A tryptophan in a surface loop is the landmark of this site on a Bacteroidota acylphosphatase. A helix rich in charged residues follows it, and a second loop nearby carries a leucine flanked by glutamates. The binder was a minibinder of 89 residues. All structures here were computed, and every verdict on binding was derived from those models, without any measurement.

Target sequence: MVKHYNIVVKGKVQGVWYRKSTLEKAWKLDVRGIVKNMSDGNVYIEVEGNKTQLKTFLDWCGKGPELAEVTDVSIEEGDVLPYTMFEIRY

Starting binder sequence: NLDEVSEEEFQESMRALGKKILKKVESGEIPDDEDTQKVLELFKENGGFDPEAEVDYSELMKDEVFKRVLEKHFPTFYKHLMEWKRRNQ

Backbone model:
């Protein structure tokens, strides 16, 4: 069963290749959605997949790439959308 | 475009890298050896972590000691940085 999460990642998460690393992780996990930088300094993610894929993806979001310093990950379930790939939005 | 990083974002990432290297040496997570000290000196010569400086990192990114230290201790960042460099030459 496919689920959809809307995610806000807070911390030192811009300027550290967080979005590119998210894309690479999403590709490895075969999940779909988007990642983008927000004007407030946070990173916003929408992700869709099964329970196992999403658990692994969310665990990664809390860690991020090597230079990231994640302080909070907020998650809300949303409606499934017709995403066919994972991509960076601007 | 998987690799689009603005010049401003690049400058921020390089300052973050320098600060992280310094912190990891101070904590003992990275050995305080000749290679690491060379890298820290290169960062000092190239702006000293001043957030107002626009630094030309081109010589630093060519340095073999810098590449060696990064590949060993920050392999994911190193991969992204070298890809960015190829695109922005």
């Amino acid at each position: 069963m496919v689920k959809h999460y809307n995610i806000v990642v807070k911390g030192k998460v811009q300027g550290v290749w967080y979005r590119k690393s998210t894309l690479e992780k999403a590709w490895k996990l075969d999940v779909r959605g988007i990642v983008k930088n927000m004007s407030d300094g946070n990173v916003y993610i929408e992700v869709e997949g099964n329970k196992t894929q999403l658990k692994t993806f969310l665990d990664w979001c809390g860690k991020g790439p090597e230079l990231a310093e994640v302080t909070d990950v907020s998650i809300e379930e949303g409606d499934v959308l017709p995403y066919t790939m994972f991509e960076i939005r601007y | 475009n998987l690799d689009e990083v603005s010049e401003e974002e690049f400058q921020e990432s390089m300052r973050a890298l320098g600060k992280k290297i310094l912190k990891k040496v101070e904590s003992g997570e990275i050995p305080d050896d000749e290679d690491t000290q060379k890298v820290l000196e290169l960062f000092k010569e190239n702006g000293g972590f001043d957030p107002e400086a626009e630094v030309d990192y081109s010589e630093l990114m060519k340095d073999e000691v810098f590449k060696r230290v990064l590949e060993k201790h920050f392999p994911t960042f190193y991969k992204h940085l070298m890809e960015w460099k190829r695109r922005n030459q």

In the starting model, binder V5, S13, F77, H80 and W84 surrounded that tryptophan, target W17, while binder L17, K20, F74 and F77 lay against the leucine, target L67. Each variant was built on the parent, meaning the best design up to that point, and compared with it.

The first mutation, L42->M, replaced a leucine in binder helix 2 that had no lasting contact with the target. It was expected to leave affinity intact. The methionine also stayed clear of the interface, and the starting design remained the parent.

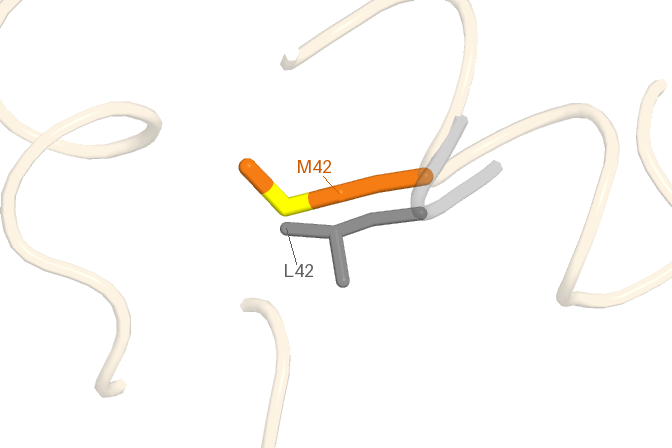
Binder L42->M has no target residue near enough to draw, with close-ups showing the old side chain in gray, the new one in orange and any target residues in blue. Throughout, dashed lines are the polar contacts of just the one model drawn; a bond that most other predictions lack is treated as absent in the text.

F74->H altered a binder loop residue that rested against target E66 and L67. This variant's predicted affinity sank far below the parent's. No reliable bound arrangement emerged, but a smaller, more polar ring is plausibly a poor cover for the target's leucine.

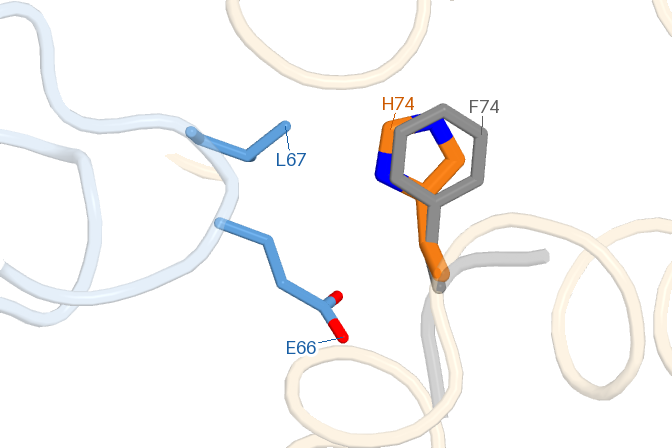
Binder F74->H beside target E66 and L67.

Binder E4, in the N-terminal loop, had no regular partner on the target. With E4->Q, recognition was predicted to continue essentially unaltered. The glutamine only grazed target Y90, so the charge here seemed to matter little.

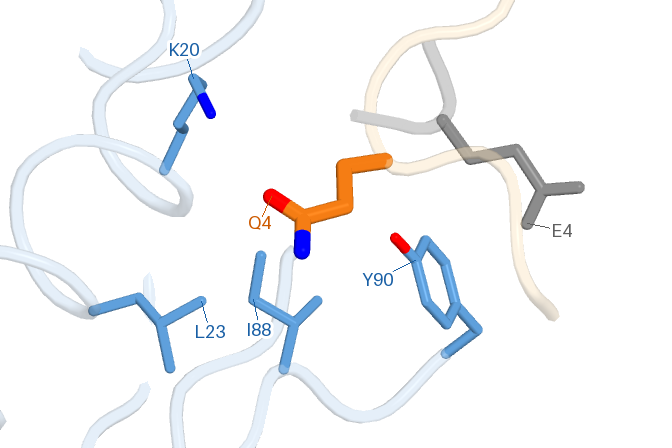
Binder E4->Q with target K20, L23, I88 and Y90.

Next came A16->Q in binder helix 1, where the alanine just reached target L67. The computed outcome was no real change. Glutamine brushed target G15, V16 and L67, apparently without settling firmly against any of them.

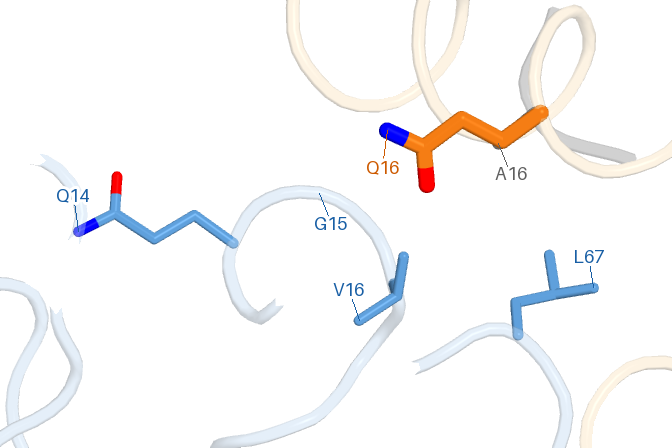
Binder A16->Q with target Q14, G15, V16 and L67.

L22->V shortened a residue of binder helix 1 that did not engage the target. Affinity was expected to hold. Valine made no contact either, and the salt bridge from binder D3 to target K20 disappeared at no evident cost.

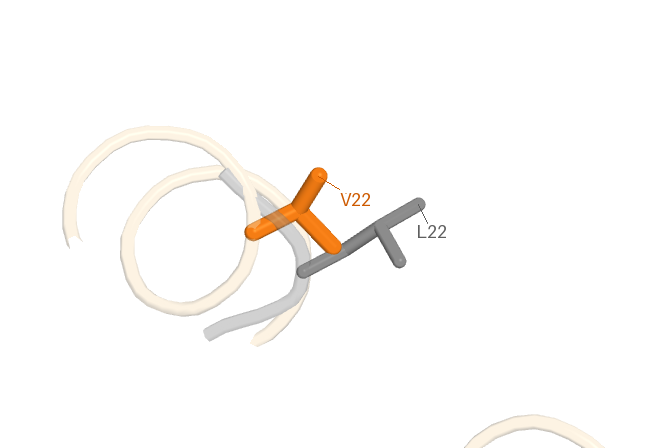
Binder L22->V, with no target residue near enough to draw.

K79->I removed a lysine in binder helix 5 that formed a salt bridge with target E24. Predicted affinity stayed about level with the parent's. Isoleucine found no partner, while elsewhere binder S13 gained a backbone hydrogen bond with target G15 and helix 5 lost some packing. The lysine's bridge looked dispensable.

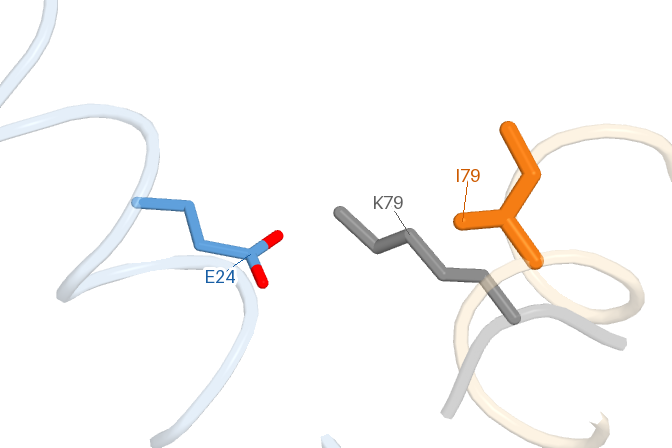
Binder K79->I near target E24.

F74->R returned to the binder phenylalanine lying on target E66 and L67. Recognition was predicted to deteriorate sharply, and the complex could not be modelled with confidence. Arginine might in principle have paired with the glutamate, but together with the histidine result, this suggested a need for nonpolar surface.

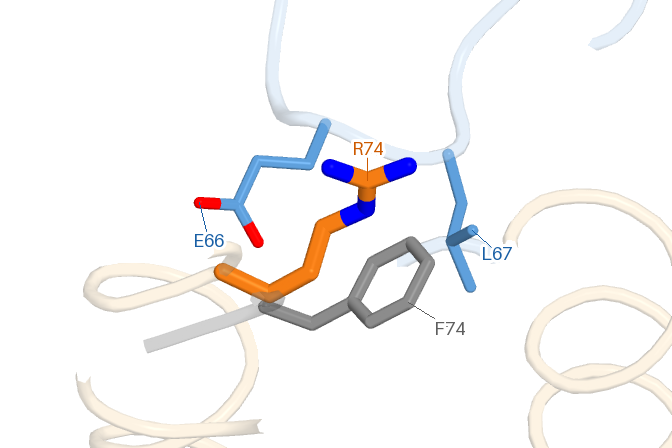
Binder F74->R beside target E66 and L67.

In helix 1, binder K20 leaned on target L67 and formed a salt bridge with target E69. For K20->F, the computed outcome was a decline. The binder's placement was uncertain, so new contacts could not be read. Phenylalanine offers nonpolar surface but no charge to match the glutamate, which may explain the drop.

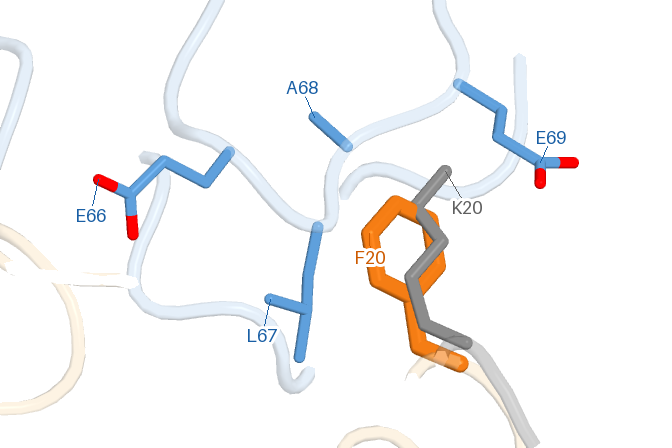
Binder K20->F with target E66, L67, A68 and E69.

A16->W put a large ring where the binder's alanine had only skimmed target L67. It was expected to raise affinity, and the variant became the parent. Tryptophan packed against target K12, V16, L67 and E69 and hydrogen-bonded to the L67 backbone, while binder S13 gained a hydrogen bond to target W17. The indole probably filled space between the two target loops that neither alanine nor glutamine could.

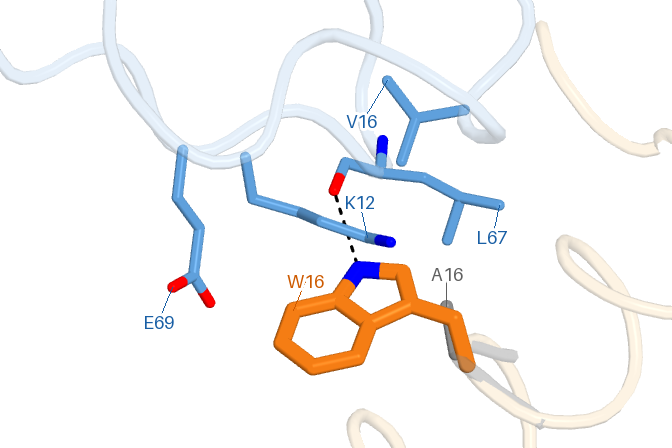
Binder A16->W among target K12, V16, L67 and E69.

L42->M was then made on the new parent, again replacing a binder leucine away from the interface. Predicted affinity rose above the parent's, and the mutation was kept. Methionine still made no steady target contact, although binder E9 gained packing on target G15 and a hydrogen bond to the target W17 backbone. A subtle shift of the fold is possible, but the contacts do not explain why this mutation helped only now.

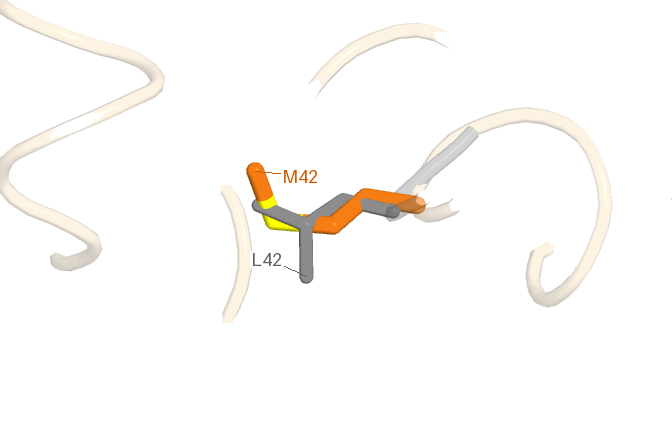
Binder L42->M on the W16 parent, with no target residue near enough to draw.

K20->E reversed the charge of the binder lysine that touched target L67 and paired with target E69. Recognition was predicted to deteriorate greatly. Glutamate still lay on the leucine but brought its negative charge close to target E69, and binder E9 lost its recent contacts. Both replacements at this position pointed to the value of a positive charge, with repulsion probably adding to the loss here.

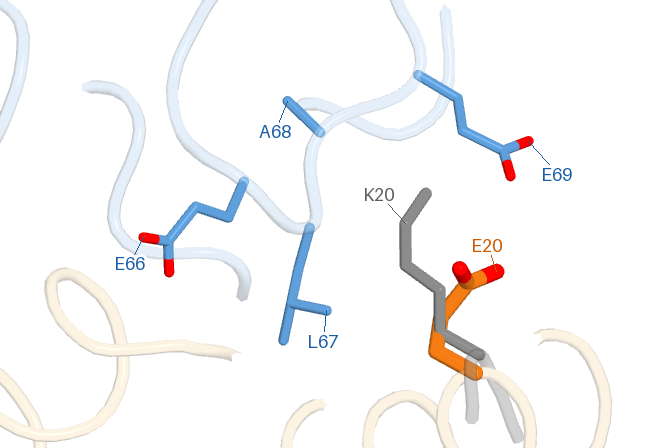
Binder K20->E with target E66, L67, A68 and E69.

W16->Q replaced the binder tryptophan that spanned target K12, V16, L67 and E69. The computed outcome was a steep decline. Glutamine held on to target K12 alone, and the hydrogen bond to the target L67 backbone was gone. This agreed with glutamine's earlier showing as no better than alanine: the broad ring seemed to be what counted.

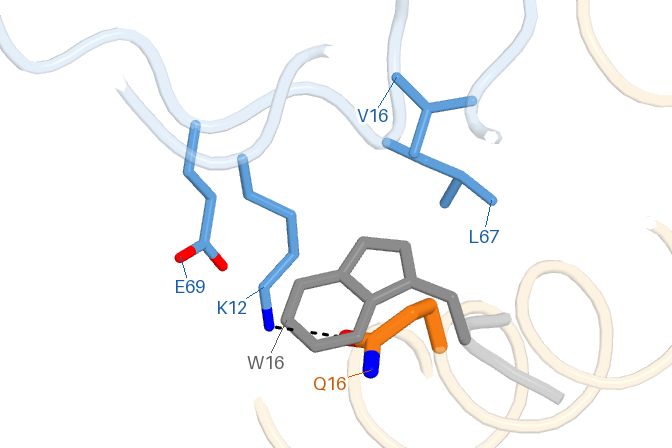
Binder W16->Q among target K12, V16, L67 and E69.

F77->Y added a hydroxyl to a residue in binder helix 5 that packed on target W17 and L67 and hydrogen-bonded through its backbone to target E66. It was expected to lower affinity. Tyrosine retained these contacts, but binder L81 came away from target W17, and binder V5 from target K20. The hydroxyl may have been awkward to fit into a snug, nonpolar space.

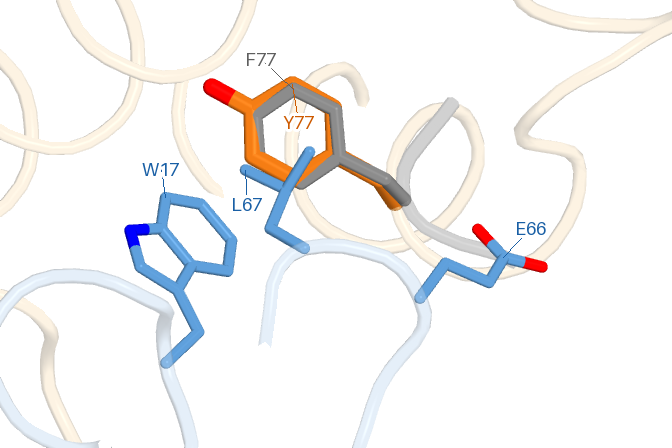
Binder F77->Y with target W17, E66 and L67.

Binder H80, further along helix 5, lay against target W17 and E24 and hydrogen-bonded to the latter. With H80->E, predicted affinity climbed above the parent's, and this variant took its place. Glutamate stayed on the tryptophan and formed a salt bridge with target K20, while binder S13 gained a backbone hydrogen bond with target G15. These gains apparently outweighed having a like charge near target E24.

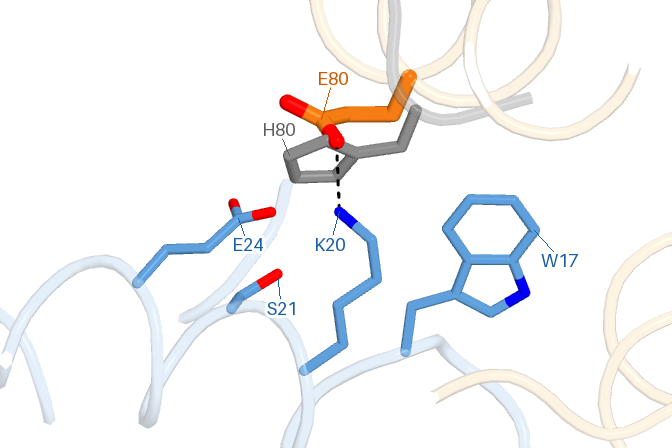
Binder H80->E with target W17, K20, S21 and E24.

S13->P changed the serine in binder helix 1 that now hydrogen-bonded with both target G15 and W17 and packed on the tryptophan. Recognition was predicted to suffer badly. Proline touched both residues but made neither bond, and binder L81 and W84 lost contact with target W17. Lacking a hydroxyl and a backbone NH, proline cannot donate hydrogen bonds, and it may also have distorted the helix.

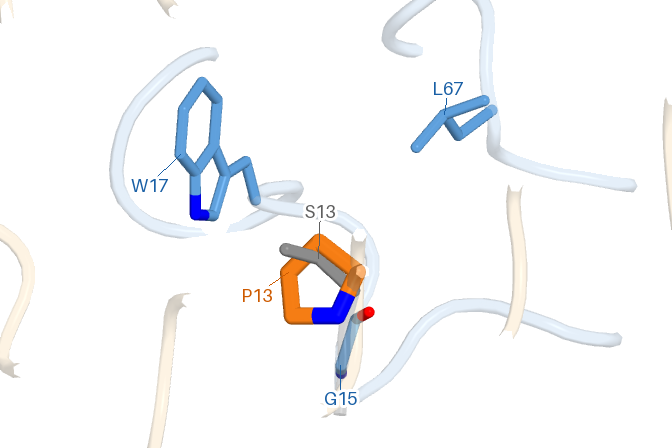
Binder S13->P with target G15, W17 and L67.

F77->V put a small, branched side chain in place of the binder ring set against target W17 and L67. The computed outcome was a large decline. Valine kept the leucine contact and the backbone bond to target E66 but no longer reached the tryptophan, and binder E9 lost its salt bridge with target R19. The side chain was probably too short to fill the space.

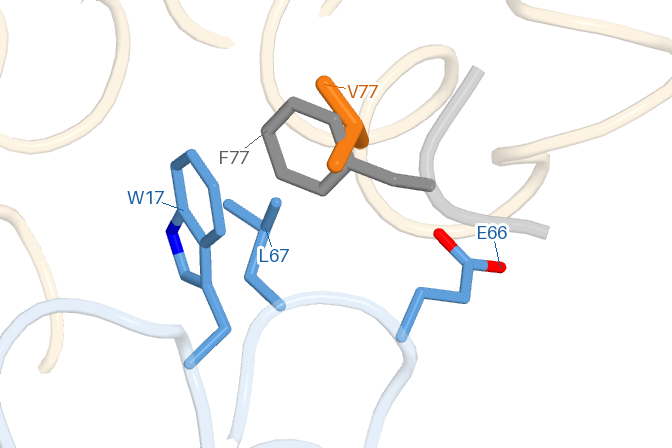
Binder F77->V with target W17, E66 and L67.

F77->L placed a longer aliphatic residue at the same binder position between target W17 and L67. It was expected to lower affinity markedly. Leucine kept the phenylalanine's partners, so the contacts explain little, though binder R87 came near the like charge of target K20. Since tyrosine cost less than valine or leucine, a flat aromatic ring probably suited this space best.

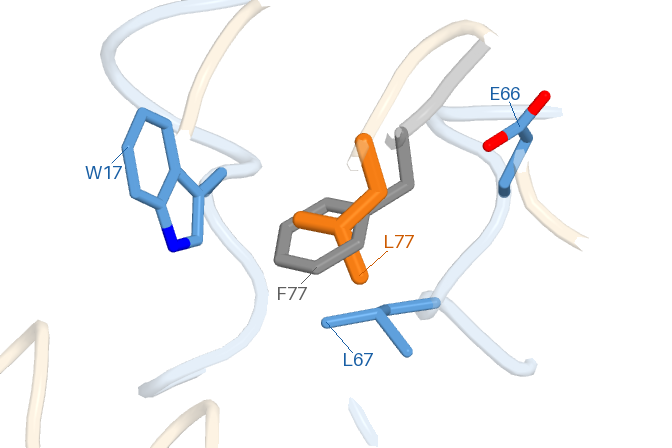
Binder F77->L with target W17, E66 and L67.

E12->G removed a side chain in binder helix 1 that formed a salt bridge with target K12 and packed on target G15. Predicted affinity fell far below the parent's. Glycine scarcely met target G15, and neighbouring binder S13 lost its backbone bond to that residue and its packing on target W17. The missing charge and glycine's tendency to loosen helices could both have contributed.

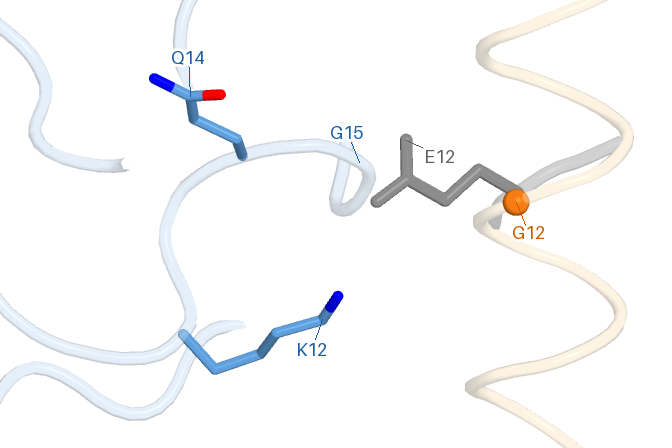
Binder E12->G with target K12, Q14 and G15.

The best design overall therefore carried A16->W + L42->M + H80->E. Its predicted binding was far better than that of the starting design, and its interface was modelled with confidence.

Final binder sequence: NLDEVSEEEFQESMRWLGKKILKKVESGEIPDDEDTQKVLEMFKENGGFDPEAEVDYSELMKDEVFKRVLEKHFPTFYKELMEWKRRNQ

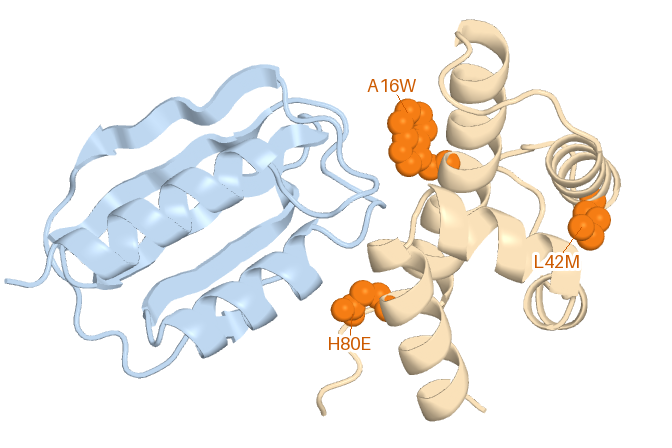
The final complex, with the target in pale blue, the binder in pale orange and the side chains that differ from the start as orange spheres.

For this target, the predictions favored aromatic cover over W17 and L67. On the binder, that meant tryptophan at 16, reaching between the target's loops, and phenylalanine at both 74 and 77. Around this core they favored matched charges: binder K20 facing target E69, binder E12 facing target K12, and binder E80 facing target K20. They also favored keeping binder S13, small and able to hydrogen-bond with target G15 and W17. Binder positions 4, 22 and 79 tolerated the substitutions tried, and methionine at 42 helped only on the W16 parent, for unclear reasons. The models argued against polar or charged residues at binder 74, aliphatic residues or an added hydroxyl at 77, loss or reversal of the charge at 20, and proline or glycine in the stretch of helix 1 that meets the target's tryptophan loop.